Student: The target is a putative actophorin from Histomonas meleagridis: MFTGIKVHDDCMPVFNDFKIGHKYSYVLFTFSDDERFIIVDKTGPKGSTYDDFLADLPERDVRFAVYDYDFTNDDGNLRNRLIFVSWVPNAAPARKKMISASTRISFKNALPGVGPSIQANNLADLNEEEVRARCLASMK

The starting minibinder is: NIFNFFSEDQYYRFYRELEELKDDDPGEMRKLMIDILVQTQSQINRLVKKGGKDEDDLDELRDLIFLDKILREVLKR

Structure prediction before any mutation:
């Protein structure tokens, strides 16, 4: 009947280490090989840069990600936002694009405290100046 | 903010890719597409009932409406 993809039990402990523990700069999530679960793919150790995060996004597969984004506002004050990224590159298989699109909202809703949500089809969609602007807008 | 995933060009490309996917394995893909369509319609209904004007929710609603439309067109065959 209805067959939703489930969040694997490993995801929440790693997400809590990211959000609450500040242990990682980012976490990537992928679909299990049998597509029954969302699983942890990779963690970016604390100190990883935004360019490190972008380099870990696969050219031919989908990912979900959370990134702990530190930036400076226009007044020179340091700010932080946790952002959600749905990575759906043009070269990903259509099956994966379909499954990712249908799963995105329920997975994001399972991750409390994540701020702006960004869907990206290429690296230009994750331009840091635009992401910073989105984070600033979400704080008002 | 809508990324190009559901632009006119990406809609046509995605539609064709899904049609080819269904043609390659009609039984399995049709079942998967129906399951996803049902979930997508449920998510649309939830967002409509919520009625909020949150930008993320409106972006999600727009993406889900496009997914609903594509899957219904692919499944008509």
């Amino acid at each position: 009947m209805f067959t939703g993809i489930k969040v694997h039990d490993d995801c929440m402990p790693v997400f809590n280490d990211f959000k609450i523990g500040h242990k990682y700069s980012y976490v990537l999530f992928t679909f299990s090989d049998d597509e029954r679960f969302i699983i942890v793919d990779k963690t970016g150790p604390k100190g990883s840069t935004y360019d490190d995060f972008l380099a870990d996004l696969p050219e031919r597969d989908v990912r979900f990600a959370v990134y702990d984004y530190d930036f400076t506002n226009d007044d020179g004050n340091l700010r932080n936002r946790l952002i959600f990224v749905s990575w759906v590159p043009n070269a990903a298989p259509a099956r994966k694009k379909m499954i990712s699109a249908s799963t995105r909202i329920s997975f994001k809703n399972a991750l409390p405290g994540v701020g702006p949500s960004i869907q990206a089809n290429n690296l230009a969609d994750l331009n840091e100046e635009e992401v910073r602007a989105r984070c600033l807008a979400s704080m008002k | 903010n809508i990324f190009n995933f559901f632009s006119e060009d990406q809609y046509y490309r995605f539609y064709r890719e899904l049609e080819e996917l269904k043609d390659d394995d009609p039984g399995e893909m049709r079942k998967l597409m129906i399951d996803i369509l049902v979930q997508t319609q449920s998510q649309i209904n939830r967002l409509v009932k919520k009625g909020g004007k949150d930008e993320d929710d409106l972006d999600e609603l727009r993406d889900l409406i496009f997914l609903d439309k594509i899957l219904r067109e692919v499944l008509k065959r």

All structures and binding outcomes here are computed, with no experiment behind them.

Take the binder with phenylalanine in place of Glu17, proline in place of Gln39 and histidine in place of Gln43. The originals contact the target's Lys97, Phe2 and Ser102/Ile105, respectively. Good idea or bad?

Tutor: Bad; predicted binding drops sharply, and no reliable pose emerges. Proline may disrupt the second helix, though any of the three could contribute.

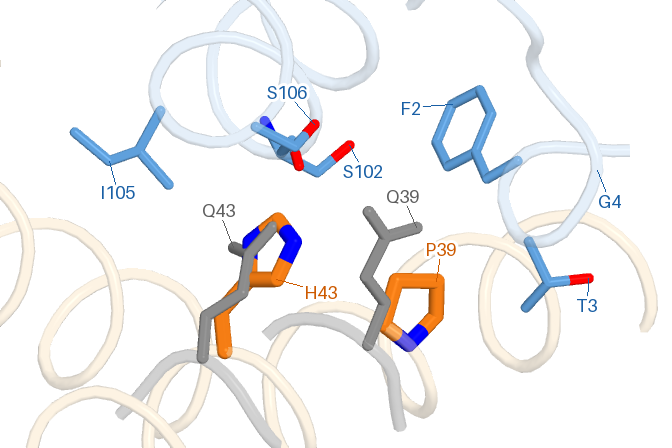
Histidine at 43 and proline at 39 near the target's Phe2, Ser102 and Ile105, with old side chains gray, new ones orange and target residues blue. Here and below, any dashes link polar atoms that lie close in one sampled model; the text follows the consensus of the predictions, so the two can differ.

Student: Is threonine in place of Phe14, with isoleucine in place of both Leu32 and Leu47, harmful or helpful? Phe14 touches the target's Lys97 and Met98, Leu32 its Met98, and Leu47 its Ile105.

Tutor: Very harmful, the predictions say. Positions 14 and 47 lose contact, and Ile32 meets the target's Phe2 instead. All three newcomers branch close to the backbone, which may suit these helices poorly.

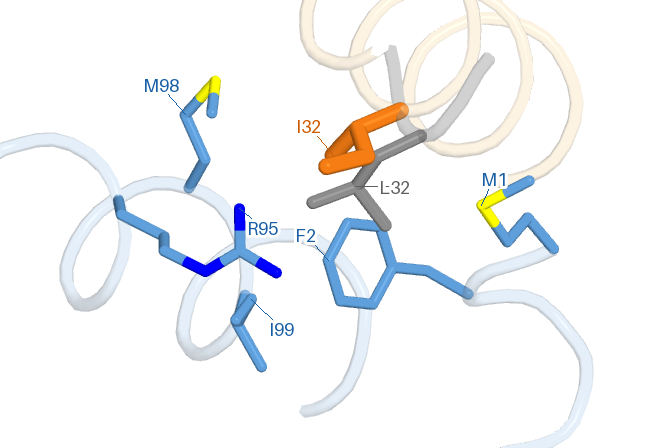
Isoleucine at 32 with the target's Phe2, Arg95 and Met98.

Student: Would asparagine in place of Phe14, valine in place of Thr40 and phenylalanine in place of Leu47 leave binding unaffected? Thr40 only grazes the target's Ser102.

Tutor: Yes, essentially unaffected in the prediction, so the starting design stays. Asn14 touches the target's Ala94 and hydrogen-bonds to its Lys97, while 40 and 47 make no lasting contact. A ring at 14 seems dispensable.

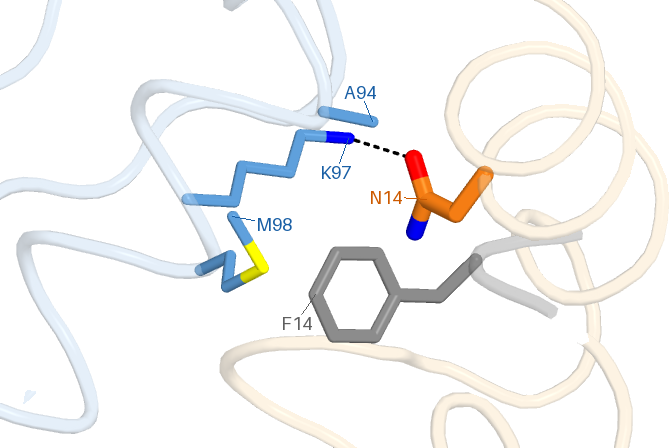
Asparagine at 14 with the target's Ala94, Lys97 and Met98.

Student: Suppose we have tyrosine in place of Arg13, arginine in place of Leu18 and serine in place of Gln43. Arg13 brushes the target's Asn90, and Leu18 rests on its Met98. A poorer binder?

Tutor: Yes, a far poorer one is predicted, with no dependable pose. Arg18 may bring charge into a greasy contact, and Ser43 may be too short to reach the target's Ser102.

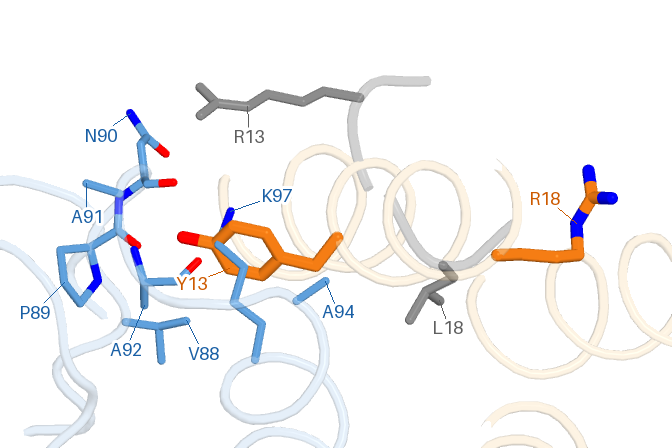
Tyrosine at 13 and arginine at 18, laid onto the earlier pose, near the target's Asn90, Ala94 and Lys97.

Student: Evaluate asparagine in place of Phe3, a loop residue lying against the target's Ile118, Gln119 and Asp125: better, worse or equivalent?

Tutor: A better binder by prediction, and now the current lead. Asn3 keeps only the target's Gln119, but the binder's Leu18 and Leu21 gain Ala94, and its Leu32 gains Arg95. Perhaps shedding the ring lets the helices settle.

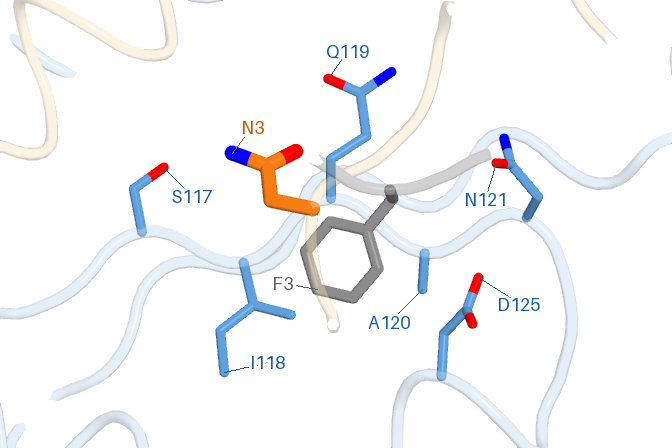
Asparagine at 3 with the target's Ile118, Gln119 and Asp125.

Student: Does threonine in place of Asn3, with phenylalanine in place of Ile36 and tyrosine in place of Leu67, strengthen binding? Ile36 touches the target's Phe2 and Met98, and Leu67 its Ala101 and Ser102.

Tutor: No, predicted binding weakens greatly. Thr3 loses contact, Phe36 extends to the target's Ala101 and Ser102, Tyr67 keeps only Ala101, and the pose shifts. Two rings may overcrowd that patch.

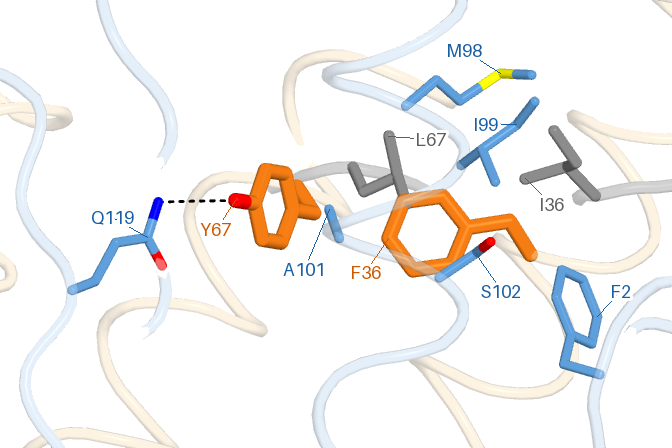
Phenylalanine at 36 and tyrosine at 67 with the target's Met98, Ala101 and Ser102.

Student: How about histidine in place of Thr40, tryptophan in place of Asp59 and phenylalanine in place of Glu60? Those acids pair with the target's Arg134 and Arg104, respectively. Good idea or bad?

Tutor: Bad; computed binding drops. His40 meets the target's Ser102, Trp59 its Arg104, Ser117 and Gln119, and Phe60 its Arg104, Ile105 and Lys108. That packing probably cannot replace charge pairing on so positive a surface.

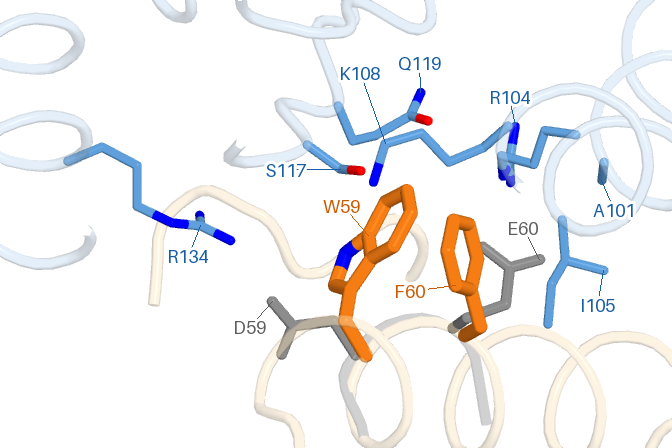
Tryptophan at 59 and phenylalanine at 60 with the target's Arg104, Lys108 and Arg134.

Student: Is isoleucine in place of Gln39, glutamate in place of Asp56 and aspartate in place of Glu60 harmful or helpful? Gln39 contacts the target's Phe2 and Ser102, Asp56 its Lys108, Ser117 and Arg134, and Glu60 its Arg104 and Ile105.

Tutor: Helpful, as modelled, so this becomes the current lead. Ile39 lies against the target's Phe2 and Thr3, Glu56 keeps Lys108, and Asp60 bridges both Arg104 and Lys108. Nonpolar packing and better-placed charges could each contribute.

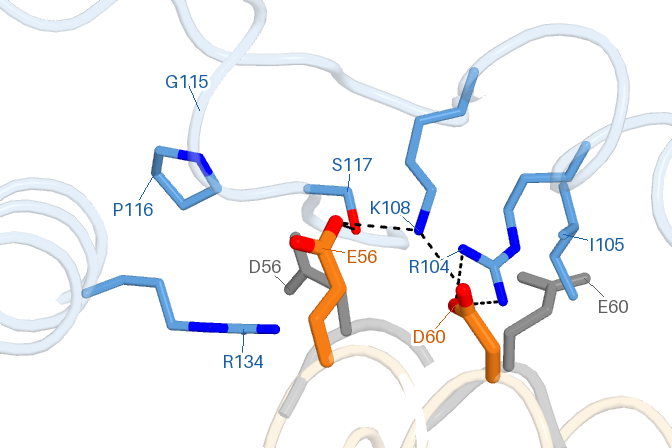
Glutamate at 56 and aspartate at 60 with the target's Arg104, Ile105 and Lys108.

Student: Is it true that glutamate in place of Leu67, which covers the target's Ala101 and Ser102, would leave binding unaffected?

Tutor: No, it is expected to drop. Glu67 touches only the target's Ala101, the binder's Gln43 loses its hydrogen bond, and its Leu71 leaves Met98. This small, uncharged patch probably offers a carboxylate no compensation for shedding water.

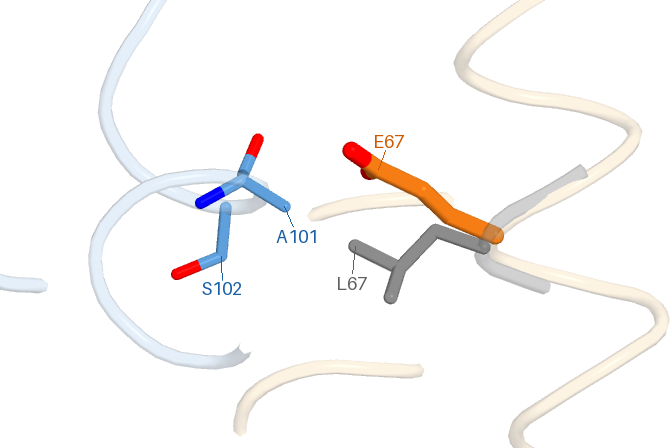
Glutamate at 67 with the target's Ala101 and Ser102.

Student: Suppose valine in place of Asp59, lysine in place of Leu64 and aspartate in place of Leu67. Asp59 now has no lasting contact, while Leu64 touches the target's Ile105. A poorer binder?

Tutor: Yes, far poorer in the prediction, without a credible pose. Charges replace two packing leucines, probably spoiling the third helix's nonpolar face.

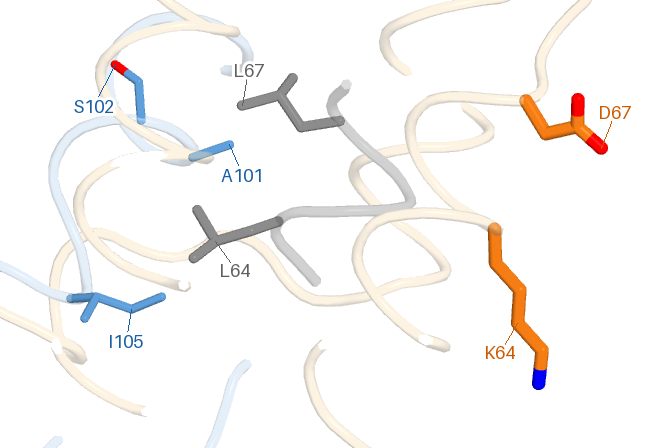
Lysine at 64 and aspartate at 67, laid onto the earlier pose, near the target's Ala101, Ser102 and Ile105.

Student: Evaluate histidine in place of both Asp35 and Leu64, plus glutamine in place of Leu71. Asp35 touches the target's Met1 and hydrogen-bonds to its Phe2 backbone; Leu71 touches its Met98.

Tutor: A much worse binder is predicted, and its placement is uncertain. Again two leucines turn polar, though losing Asp35 may matter too.

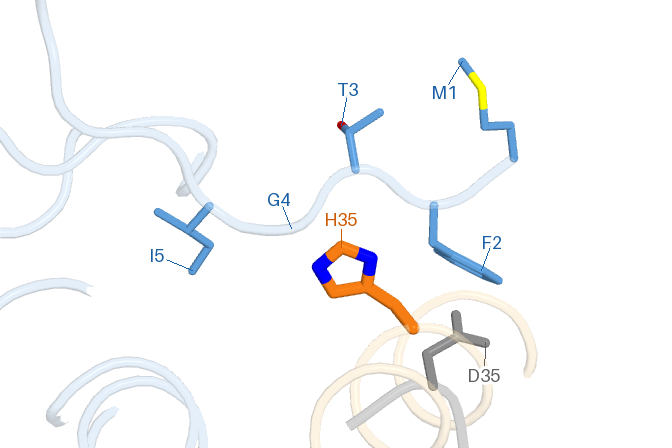
Histidine at 35 with the target's Met1, Phe2 and Thr3.

Student: Does phenylalanine in place of Leu71, against the target's Met98, give stronger binding?

Tutor: No; predicted binding matches the current lead, which stays. Phe71 keeps that contact, while the first helix gains packing and the binder's Gln43 and Asp60 each lose a polar link. Either nonpolar side chain seems to serve.

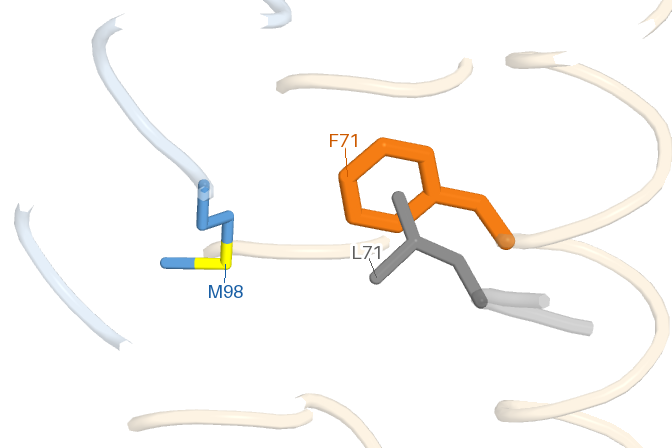
Phenylalanine at 71 with the target's Met98.

Student: Take tyrosine in place of Gln10, valine in place of Leu18 and glutamate in place of Asp59. Gln10 skims the target's Asn90 and Asn121, Leu18 touches its Met98, and Asp59 is free. Good idea or bad?

Tutor: Bad; modelled binding falls. Tyr10 hardly engages, Val18 keeps the target's Met98, and Glu59 gains a salt bridge to Arg134. The binder's Ile39 loses the target's Thr3, but the contacts don't really explain the decline.

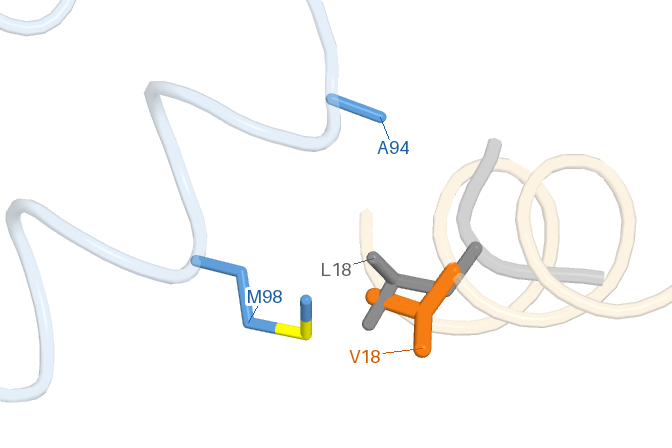
Valine at 18 with the target's Ala94 and Met98.

Student: Is threonine in place of Leu21, glutamate in place of Asp35 and valine in place of Ile39 harmful or helpful? Leu21 touches the target's Ala94 and Arg95; the others sit against its N-terminus.

Tutor: Harmful, going by the prediction. Glu35 and Val39 keep their predecessors' contacts, whereas Thr21 loses its own, making it the likeliest cause.

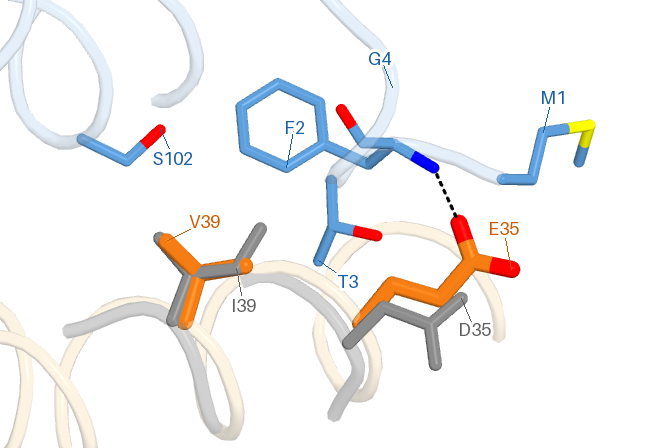
Glutamate at 35 and valine at 39 with the target's Met1, Phe2 and Thr3.

Student: Would isoleucine in place of both Glu17 and Leu21, with aspartate in place of Ile39, leave binding unaffected? Glu17 pairs with the target's Lys97, and Ile39 touches its Phe2 and Thr3.

Tutor: No, predicted binding drops steeply, with no trustworthy pose. A charge beside the target's Phe2 ring may be costly, but the isoleucines could share the blame.

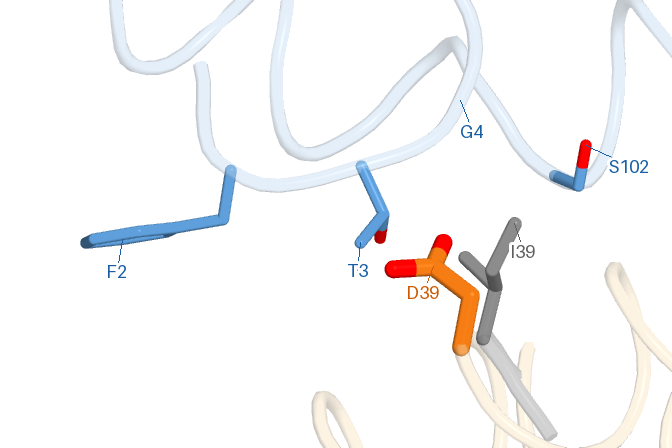
Aspartate at 39 with the target's Phe2, Thr3 and Ser102.

Student: Suppose glutamate in place of Gln43, which hydrogen-bonds to the target's Ser102 backbone. A poorer binder?

Tutor: Yes, a poorer one is expected. Glu43 loses that bond and merely brushes the target's Ile105 and Ser106. The likely reason is that glutamine's amide can donate a hydrogen to a backbone carbonyl, while a similarly sized carboxylate cannot.

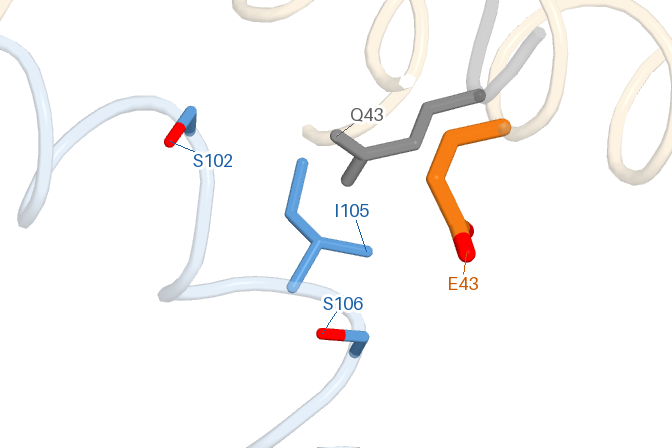
Glutamate at 43 with the target's Ser102, Ile105 and Ser106.

Student: Evaluate tyrosine in place of Phe5, glutamate in place of Lys31 and proline in place of Asp63. Phe5 touches the target's Gln119, Lys31 has no lasting partner, and Asp63 pairs with the target's Arg104.

Tutor: Equivalent in the prediction, so the current lead stays. Tyr5 keeps the target's Gln119, Glu31 stays free, and Pro63 only grazes Arg104. That salt bridge seems expendable, though why a helix tolerates proline here is unclear.

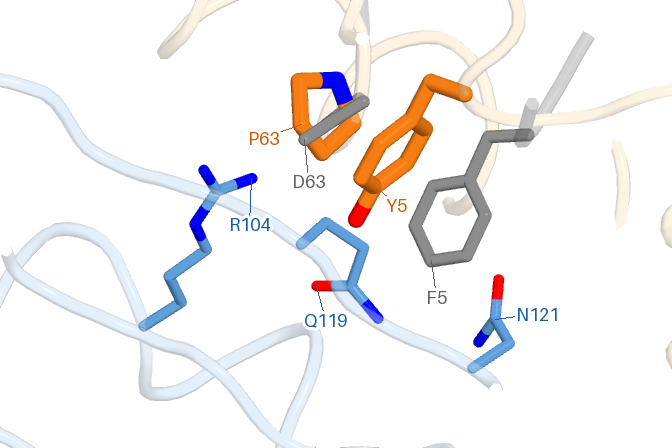
Tyrosine at 5 and proline at 63 with the target's Arg104, Gln119 and Asn121.

Student: Does arginine in place of Glu56, which pairs with the target's Lys108, strengthen binding?

Tutor: No, computed binding weakens drastically, and no convincing pose remains. Reversing the charge probably turns attraction into repulsion on this basic patch.

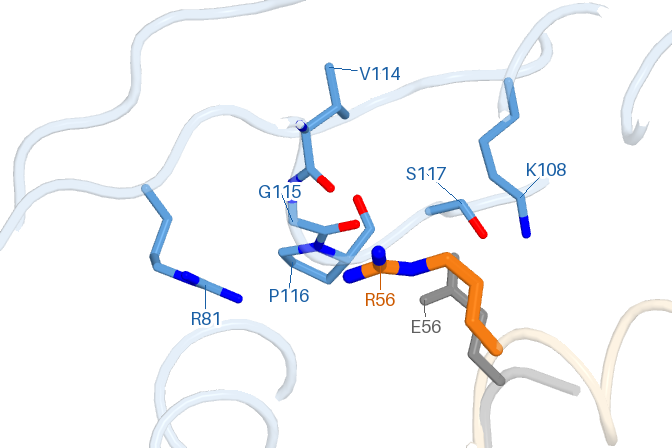
Arginine at 56, laid onto the earlier pose, near the target's Arg81, Lys108 and Ser117.

Student: Consider methionine in place of Phe5, leucine in place of Phe14 and alanine in place of Glu19. Phe5 touches the target's Gln119, Phe14 its Lys97 and Met98, and Glu19 nothing consistently. Good idea or bad?

Tutor: Good; predicted affinity rises, making this the current lead. Met5 nestles among the target's Val88, Ser100, Ala101 and Gln119, and its backbone hydrogen-bonds to Asn121. Leu14 meets the target's Ala94, Ala19 stays free, and the binder's Asn3 gains hydrogen bonds to the Ser117 and Gln119 backbone. Flexible methionine may seat the loop better, though no candidate isolates it.

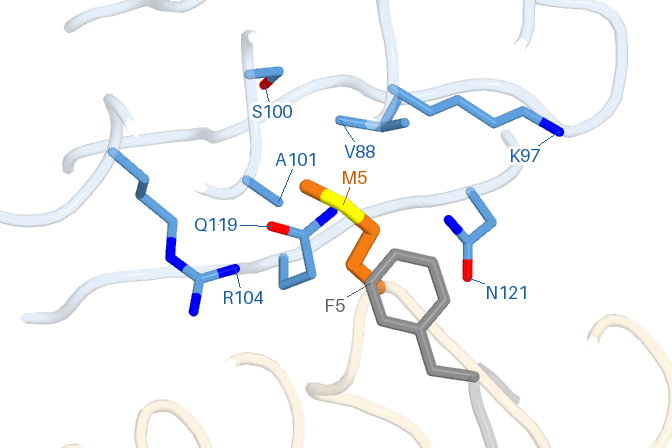
Methionine at 5, with the old binder laid onto the new pose, among the target's Val88, Ser100, Ala101 and Gln119.

Student: Which design is best overall?

Tutor: That one, predicted to bind far better than the start. It carries Asn3, Met5, Leu14, Ala19, Ile39, Glu56 and Asp60: NINNMFSEDQYYRLYRELAELKDDDPGEMRKLMIDILVITQSQINRLVKKGGKDEEDLDDLRDLIFLDKILREVLKR

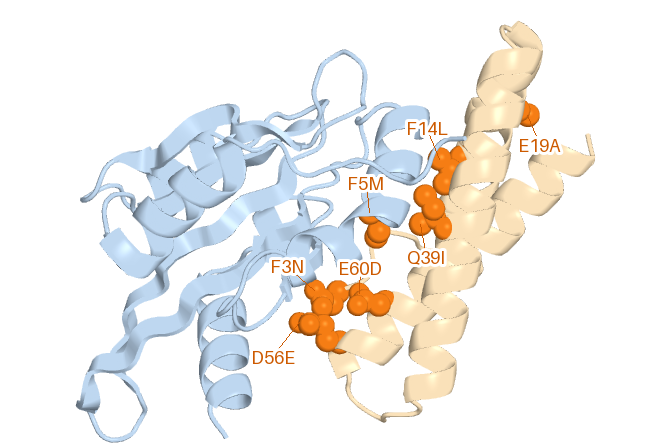
The final complex, target pale blue and binder pale orange, with side chains that differ from the start as orange spheres.

Student: What does this target want from a binder?

Tutor: The predictions favor a nonpolar face against the target's helix from Ala94 to Ser102, centered on Met98. The binder supplies it with leucines at 18, 21, 32 and 67, Met33, Ile36, and leucine or phenylalanine at 71, while Ile39 covers the target's Phe2.

Around that face, they favor acids at 56 and 60 for the target's Lys108 and Arg104, and Gln43 as a donor to its Ser102 backbone. In the binder's loop, they favor Asn3 along the target's Ser117 to Gln119, and probably Met5 beside its Val88.

They argue against positive charge at 56 and acids at 43 or 67. Less certainly, since these came in combinations, avoid polar replacements for the packing leucines and bulky rings at 36, 59, 60 or 67.